Researcher: A cysteine sits midway along the target strand that this minibinder pairs with. The target is bacterial phosphopantetheine adenylyltransferase.

Target sequence: MKAIYPGSFDPVHNGHLDLITRASDLFEHLTVAVYEESNQNVLFSSSERVNLISESILPYKKNVDVVPFSGLAVEFAKSLGAKFILRGLRAGFDFELEFEMALMWKKLNKHIDVVCLMSSLEYQFVYSSRIKEVVRLGGNITGLVPDNVIDAFKLKFK

Starting binder: LKKLTIEEQYEQAKEVAKQGLELTKEQREKGNKNAVVFIKFRVEKADDGEEQLIASLYLIQLPN

The two are predicted to dock like this:
Amino acid sequence: MKAIYPGSFDPVHNGHLDLITRASDLFEHLTVAVYEESNQNVLFSSSERVNLISESILPYKKNVDVVPFSGLAVEFAKSLGAKFILRGLRAGFDFELEFEMALMWKKLNKHIDVVCLMSSLEYQFVYSSRIKEVVRLGGNITGLVPDNVIDAFKLKFK
Amino acid sequence: LKKLTIEEQYEQAKEVAKQGLELTKEQREKGNKNAVVFIKFRVEKADDGEEQLIASLYLIQLPN
Repeated sequence: MKAIYPGSFDPVHNGHLDLITRASDLFEHLTVAVYEESNQNVLFSSSERVNLISESILPYKKNVDVVPFSGLAVEFAKSLGAKFILRGLRAGFDFELEFEMALMWKKLNKHIDVVCLMSSLEYQFVYSSRIKEVVRLGGNITGLVPDNVIDAFKLKFK
Repeated sequence: LKKLTIEEQYEQAKEVAKQGLELTKEQREKGNKNAVVFIKFRVEKADDGEEQLIASLYLIQLPN
């Protein structure tokens, strides 16, 4: 069974990588689908975001691809023959958004199932906007992101 | 399958999500690091033939 994991990943963090790792054992193939266009202020370009994820996961997981995409996640899933869209779910903060997204995706393509993996407890409070805020304020993000992301922040703010 | 309003589909899914969180905590407390808890949102047909969104909770044991 094939799945996509759509997101902005701006940047990828260890909560994302934990989820990708666990999901790679559930599906025969997992495509991490990075939105090329964002309605949000992204710090990293789509190519930077794809590269940061790829460097962190591809040496260790052979059934995972990392690619950019545009447009609707359900159409991209269909184009790859994927019947599943993977999402992460953190306790209490994401549920309403994830339910609304699942309703929208059902409206667009009823043959795509949405799978929400519960995030590991140690990553419940890790998300990209908080990581960016901590870095902007001079905080230490070691252990929250892979080392290549730390280096990428240094280059971005050089 | 009983027809649910959108609000009832939301409440059904919310209850499943709460159960998923509790199950995740239970597996952590037992030291079961290879358990994966997930929720699947699936289109199901109701009694009247209308399609609706139903959440189901899953626990899967991964090999070491």

Modeller: That is the target's Cys116. All structures and binding outcomes here are computed, not measured. Each mutant is compared with the reference, the best design so far.

Researcher: Does Tyr10Pro improve predicted binding?

Modeller: No, it makes it far worse. Tyr10, in the binder's helix, covers target Phe95, Glu96 and Phe99 and hydrogen-bonds to Glu96. The mutant has no reliable placement, perhaps because proline disrupts the helix.

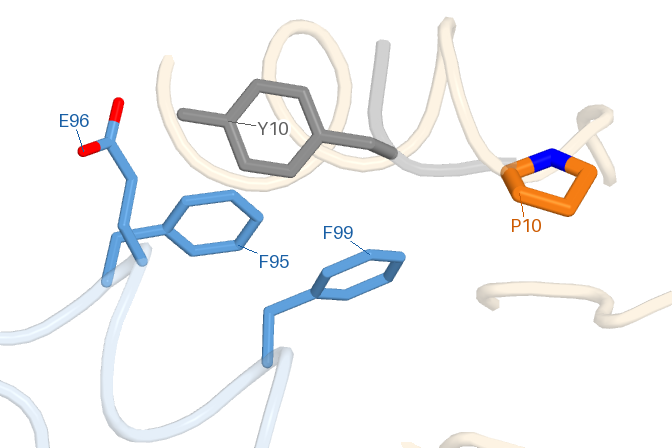
Tyr10Pro beside target Phe95, Glu96 and Phe99, with the old side chain gray, the new one orange and target residues blue. Only one of the repeated predictions is pictured each time, with dashes for its possible hydrogen bonds; some don't hold up in repeat predictions, and the text doesn't count them.

Researcher: True or false: Arg42Val + Glu51Asn + Leu53Met changes predicted binding very little.

Modeller: False; it deteriorates. On the binder's strands, Arg42 and Glu51 form salt bridges with target Asp113 and Lys110, while Leu53 meets target Phe99, Ala102, Leu103 and Lys106. Both charges go, but the mutant's pose is uncertain and no single replacement can be blamed.

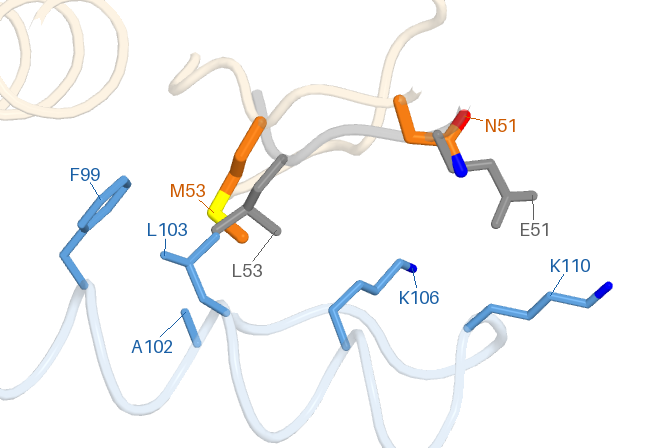
Leu53Met and Glu51Asn with target Phe99, Ala102, Leu103, Lys106 and Lys110.

Researcher: Should Val43Ile count as a gain of binding?

Modeller: No, it is predicted to be neutral. This first-strand position keeps target Lys106 but loses Lys110, so the extra carbon seems to offer little.

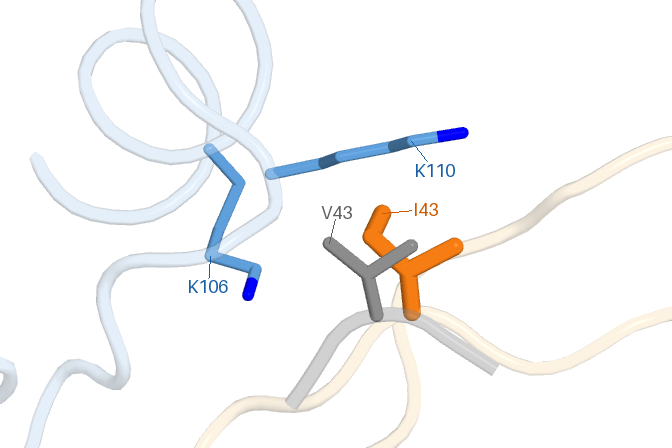
Val43Ile with target Lys106 and Lys110.

Researcher: Could Ile39Leu + Lys40Val + Val43Thr boost affinity?

Modeller: Yes, a gain is predicted, and this becomes the reference. Leu39 keeps the backbone hydrogen bond to target Cys116 and adds hydrophobic contact with Leu89 and Met118. Val40 retains target Asp113 but drops Val115, and Thr43 hydrogen-bonds to target Lys106. The credit belongs to the set.

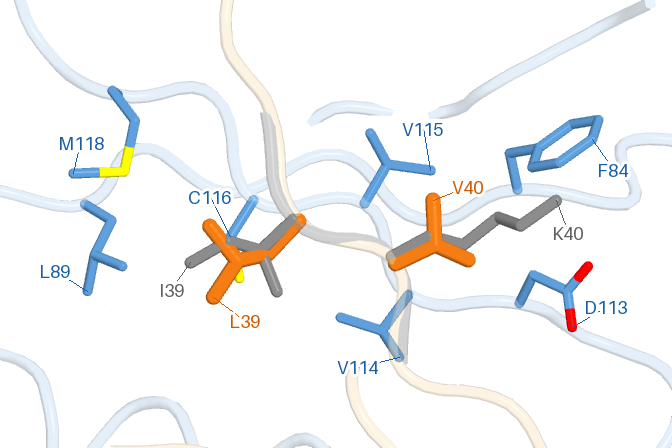
Ile39Leu and Lys40Val with target Leu89, Asp113, Val115, Cys116 and Met118.

Researcher: Is Leu39Trp an upgrade?

Modeller: No, it is a large predicted downgrade, with no trustworthy pose. The indole is probably too big for leucine's place against target Leu89 and Met118.

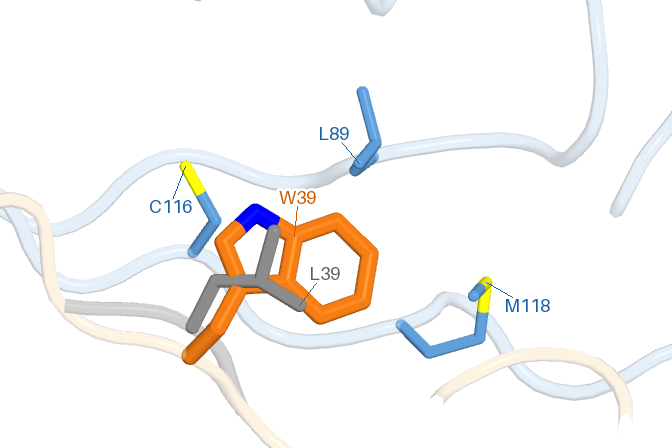
Leu39Trp with target Leu89, Cys116 and Met118.

Researcher: Does Phe41Trp improve binding?

Modeller: No, the prediction worsens. The first-strand ring keeps target Ala102, Val114 and Cys116 and adds Phe95 and Phe99, but binder Leu53 loses Phe99. Tryptophan may simply displace a useful neighbour.

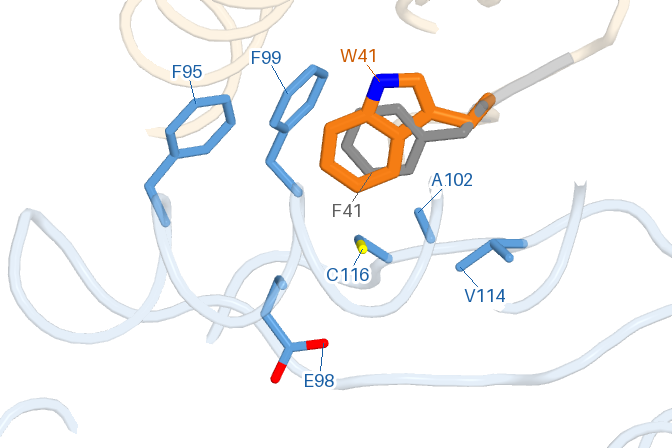
Phe41Trp with target Phe95, Phe99, Ala102, Val114 and Cys116.

Researcher: True or false: Leu39Tyr changes binding very little.

Modeller: False; predicted binding falls sharply. Tyrosine keeps leucine's contacts and also leans on target Cys116, while binder Val36 loses target Leu117. As with tryptophan, a large ring may strain the strand pairing.

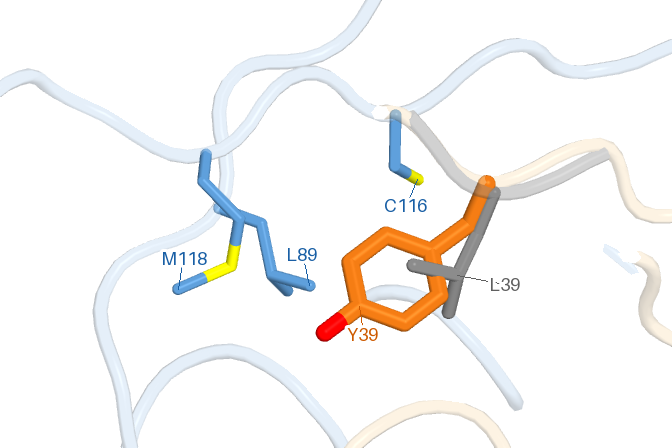
Leu39Tyr with target Leu89, Cys116 and Met118.

Researcher: Should Phe38Ile count as a gain?

Modeller: No, it is neutral in the model. Isoleucine, on the first strand, stays against target Val115 and Leu117 but gives up Leu26, suggesting the ring is dispensable.

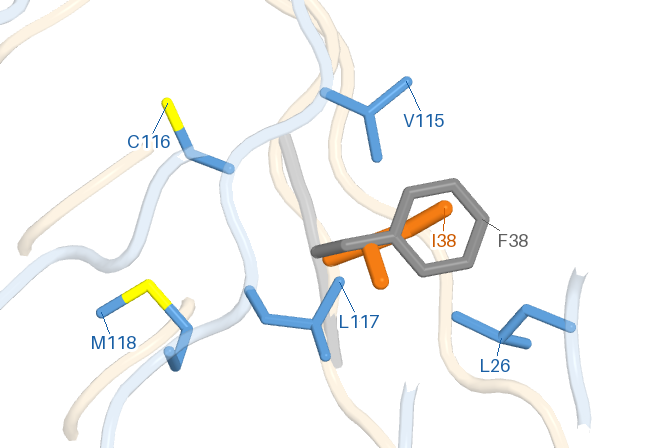
Phe38Ile with target Leu26, Val115 and Leu117.

Researcher: Could Val37Trp boost affinity?

Modeller: No, it is expected to reduce it greatly. Val37 holds target Met118 through both side-chain contact and a backbone hydrogen bond. The mutant cannot be placed with confidence; bulk here may keep the strands apart.

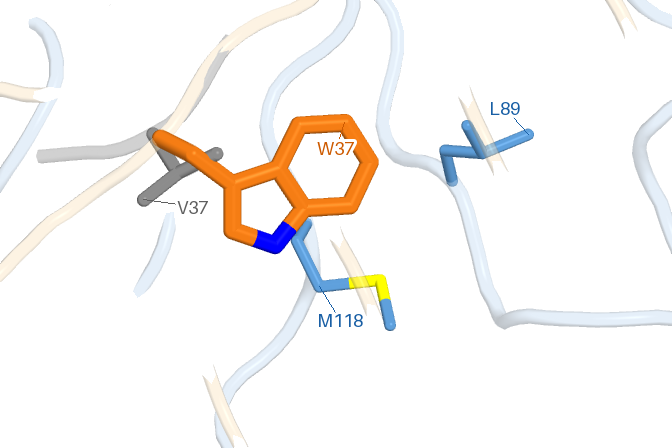
Val37Trp with target Leu89 and Met118.

Researcher: Is Phe41His an upgrade?

Modeller: No, it is a steep predicted downgrade. Histidine keeps target Ala102 and Val114, including the backbone bond, but loses Cys116. A smaller, polar ring probably suits this hydrophobic pocket poorly.

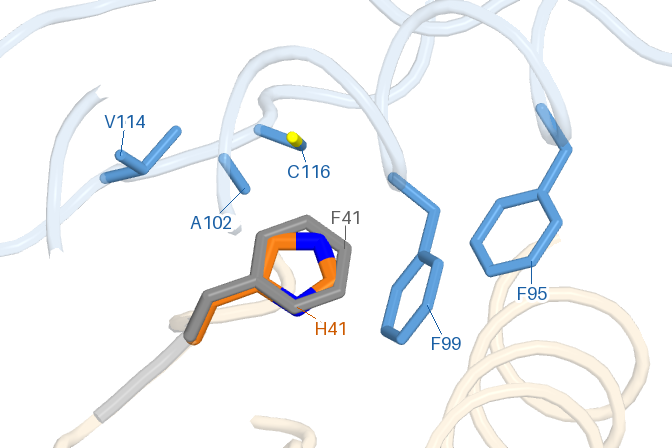
Phe41His with target Ala102, Val114 and Cys116.

Researcher: Does Ala17Val improve binding?

Modeller: No, modelled binding is worse. This helix position adds target Leu89 to its Phe95 contact, but binder Lys25 and Val36 lose target Leu121 and Leu117, and Thr43 loses its hydrogen bond. The branch may nudge the binder out of place.

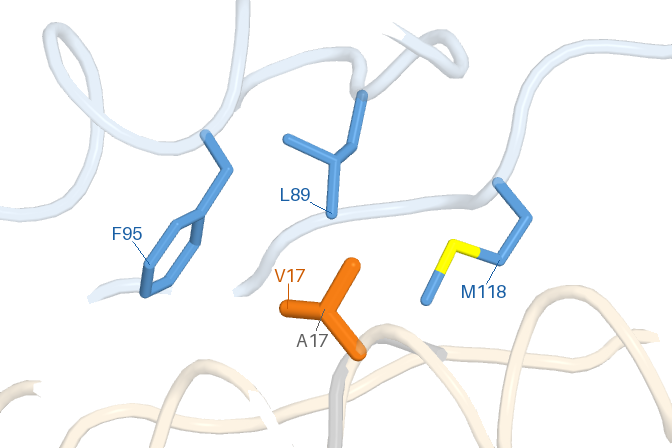
Ala17Val with target Leu89 and Phe95.

Researcher: True or false: Phe38Tyr changes predicted binding very little.

Modeller: True. Tyrosine touches the same target residues, Leu26, Val115 and Leu117, and its hydroxyl finds no partner on the target.

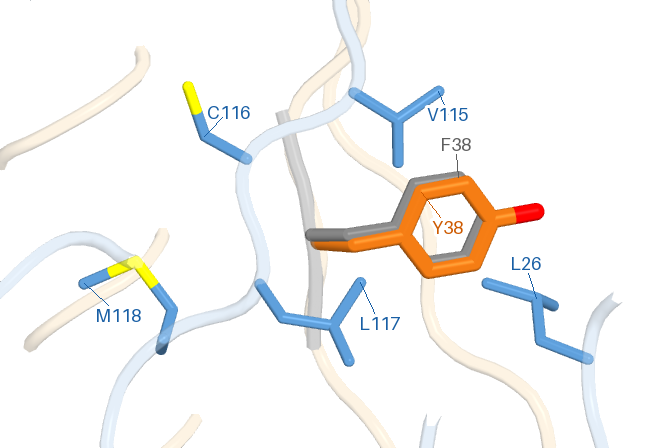
Phe38Tyr with target Leu26, Val115 and Leu117.

Researcher: Should Leu21Trp count as a gain?

Modeller: Yes, it gains predicted binding and becomes the reference. From the helix, leucine reaches only target Ala91. Tryptophan also spreads across Arg90, Met118, Ser119 and Gln124, so this largely loop-lined patch seems to have room for a broad ring.

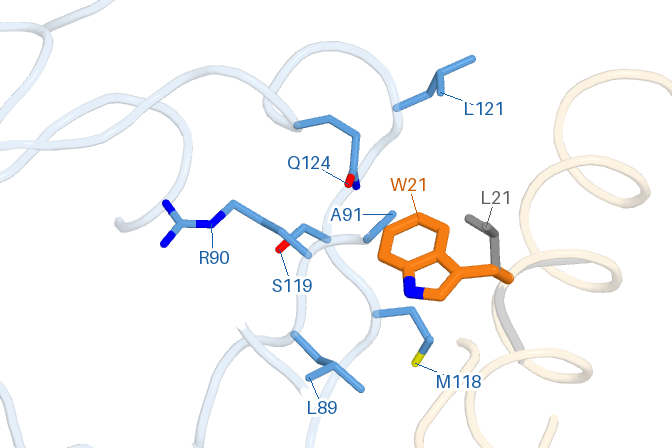
Leu21Trp with target Arg90, Ala91, Met118, Ser119 and Gln124.

Researcher: Could Tyr10Glu boost affinity?

Modeller: No, predicted binding stays level. Glutamate keeps target Phe99, loses Phe95 and brings a like charge near Glu96. Binder Lys14 gains a salt bridge to that glutamate, which may compensate.

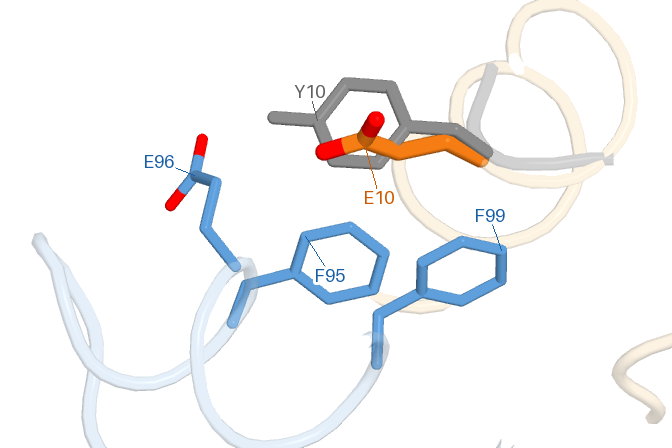
Tyr10Glu with target Phe95, Glu96 and Phe99.

Researcher: Is Gly20Ile an upgrade?

Modeller: No, it is a predicted downgrade. This helix glycine only grazes target Met118. Isoleucine presses against it, and binder Val37 loses its contact and backbone bond there, as though wedged away.

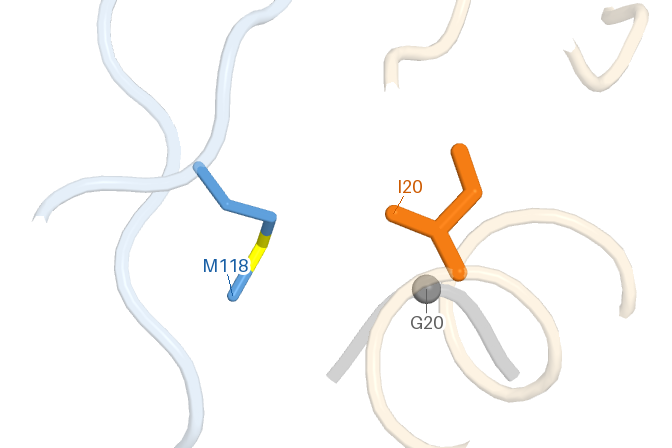
Gly20Ile with target Met118.

Researcher: Does Phe38Ala improve binding?

Modeller: Yes, the prediction improves, making this the reference. Alanine merely brushes the target strand, while binder Leu62 now reaches target Leu26, which the ring had covered. Unlike isoleucine or tyrosine, alanine may leave room for a closer fit, though the contacts alone do not establish that.

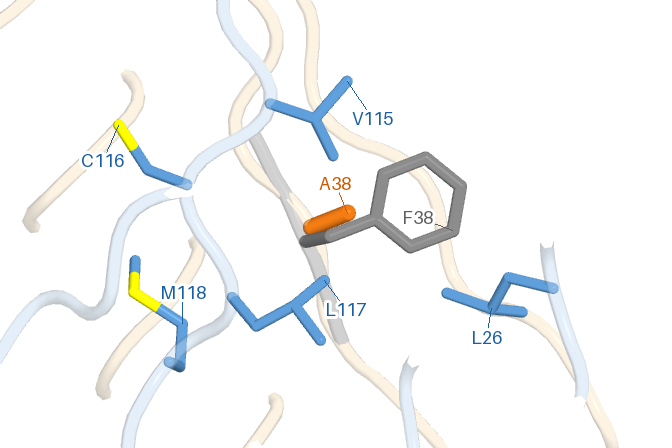
Phe38Ala with target Leu26, Val115, Cys116 and Leu117.

Researcher: True or false: Arg28Glu changes predicted binding very little.

Modeller: True. The helix loses its salt bridge to target Glu122, but glutamate touches Ser120 and Leu121 and hydrogen-bonds to the Leu121 backbone, apparently an even trade.

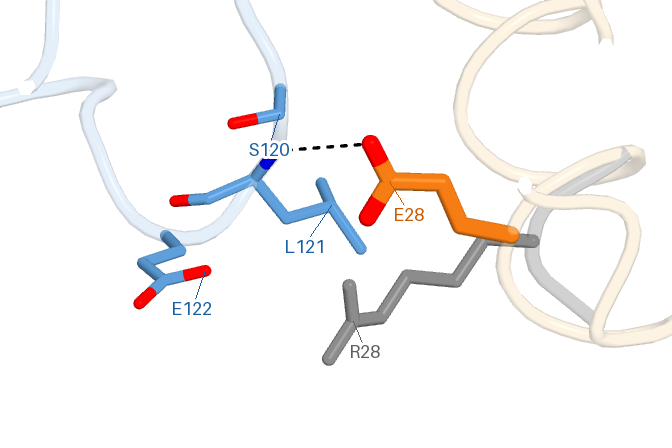
Arg28Glu with target Ser120, Leu121 and Glu122.

Researcher: Should Gln52Asp count as a gain?

Modeller: No, it is computed as neutral. Both residues, on the second strand, only skim target Lys106, and the new charge forms no salt bridge with it.

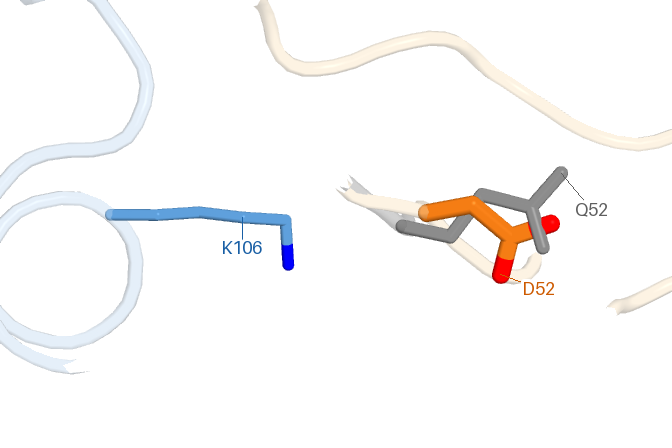
Gln52Asp with target Lys106.

Researcher: Could Tyr10Phe + Ala38Gln + Glu51Lys boost affinity?

Modeller: No, a large loss is predicted. Phe10 keeps tyrosine's packing without the hydrogen bond to target Glu96, and Gln38 puts a polar group against target Val115. Lys51 turns the salt bridge with target Lys110 into a like-charge encounter, and binder Thr43 loses Lys110 too. Repulsion is a plausible cause, but it is not isolated.

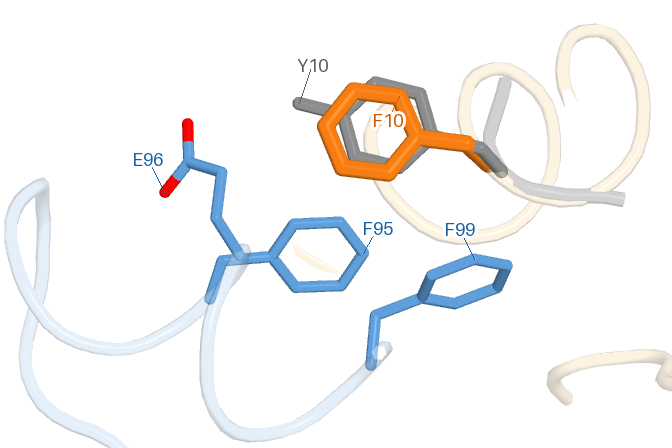
Tyr10Phe with target Phe95, Glu96 and Phe99.

Researcher: Which design is best overall?

Modeller: The one carrying Leu21Trp + Phe38Ala + Ile39Leu + Lys40Val + Val43Thr. Its modelled interface is confident, and its predicted binding is far better than the start's.

Final binder: LKKLTIEEQYEQAKEVAKQGWELTKEQREKGNKNAVVALVFRTEKADDGEEQLIASLYLIQLPN

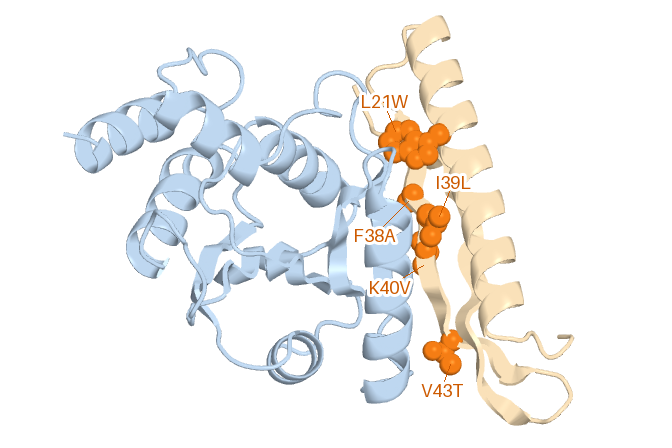
The final complex, with the target pale blue, the binder pale orange and side chains that differ from the start as orange spheres.

Researcher: What does this target want from a binder?

Modeller: The predictions favor a strand whose positions 37, 39 and 41 pair through the backbone with target Met118, Cys116 and Val114. They favor modest aliphatic side chains at 37 and 39, alanine at 38 and phenylalanine at 41, with Val40 and Thr43 supported only alongside Leu39. On the binder's helix, they favor tryptophan at 21 for the loops around target Ala91 and Ser119, and very small residues at 17 and 20.

The best design also retains Tyr10 and Leu53 against target Phe99, and salt bridges from Arg42 and Glu51 to target Asp113 and Lys110. Binder positions 28 and 52 each tolerate an acid, as does 10. The predictions argue against proline at 10, large rings at 37 or 39, histidine or tryptophan at 41 and, less certainly, a positive charge at 51.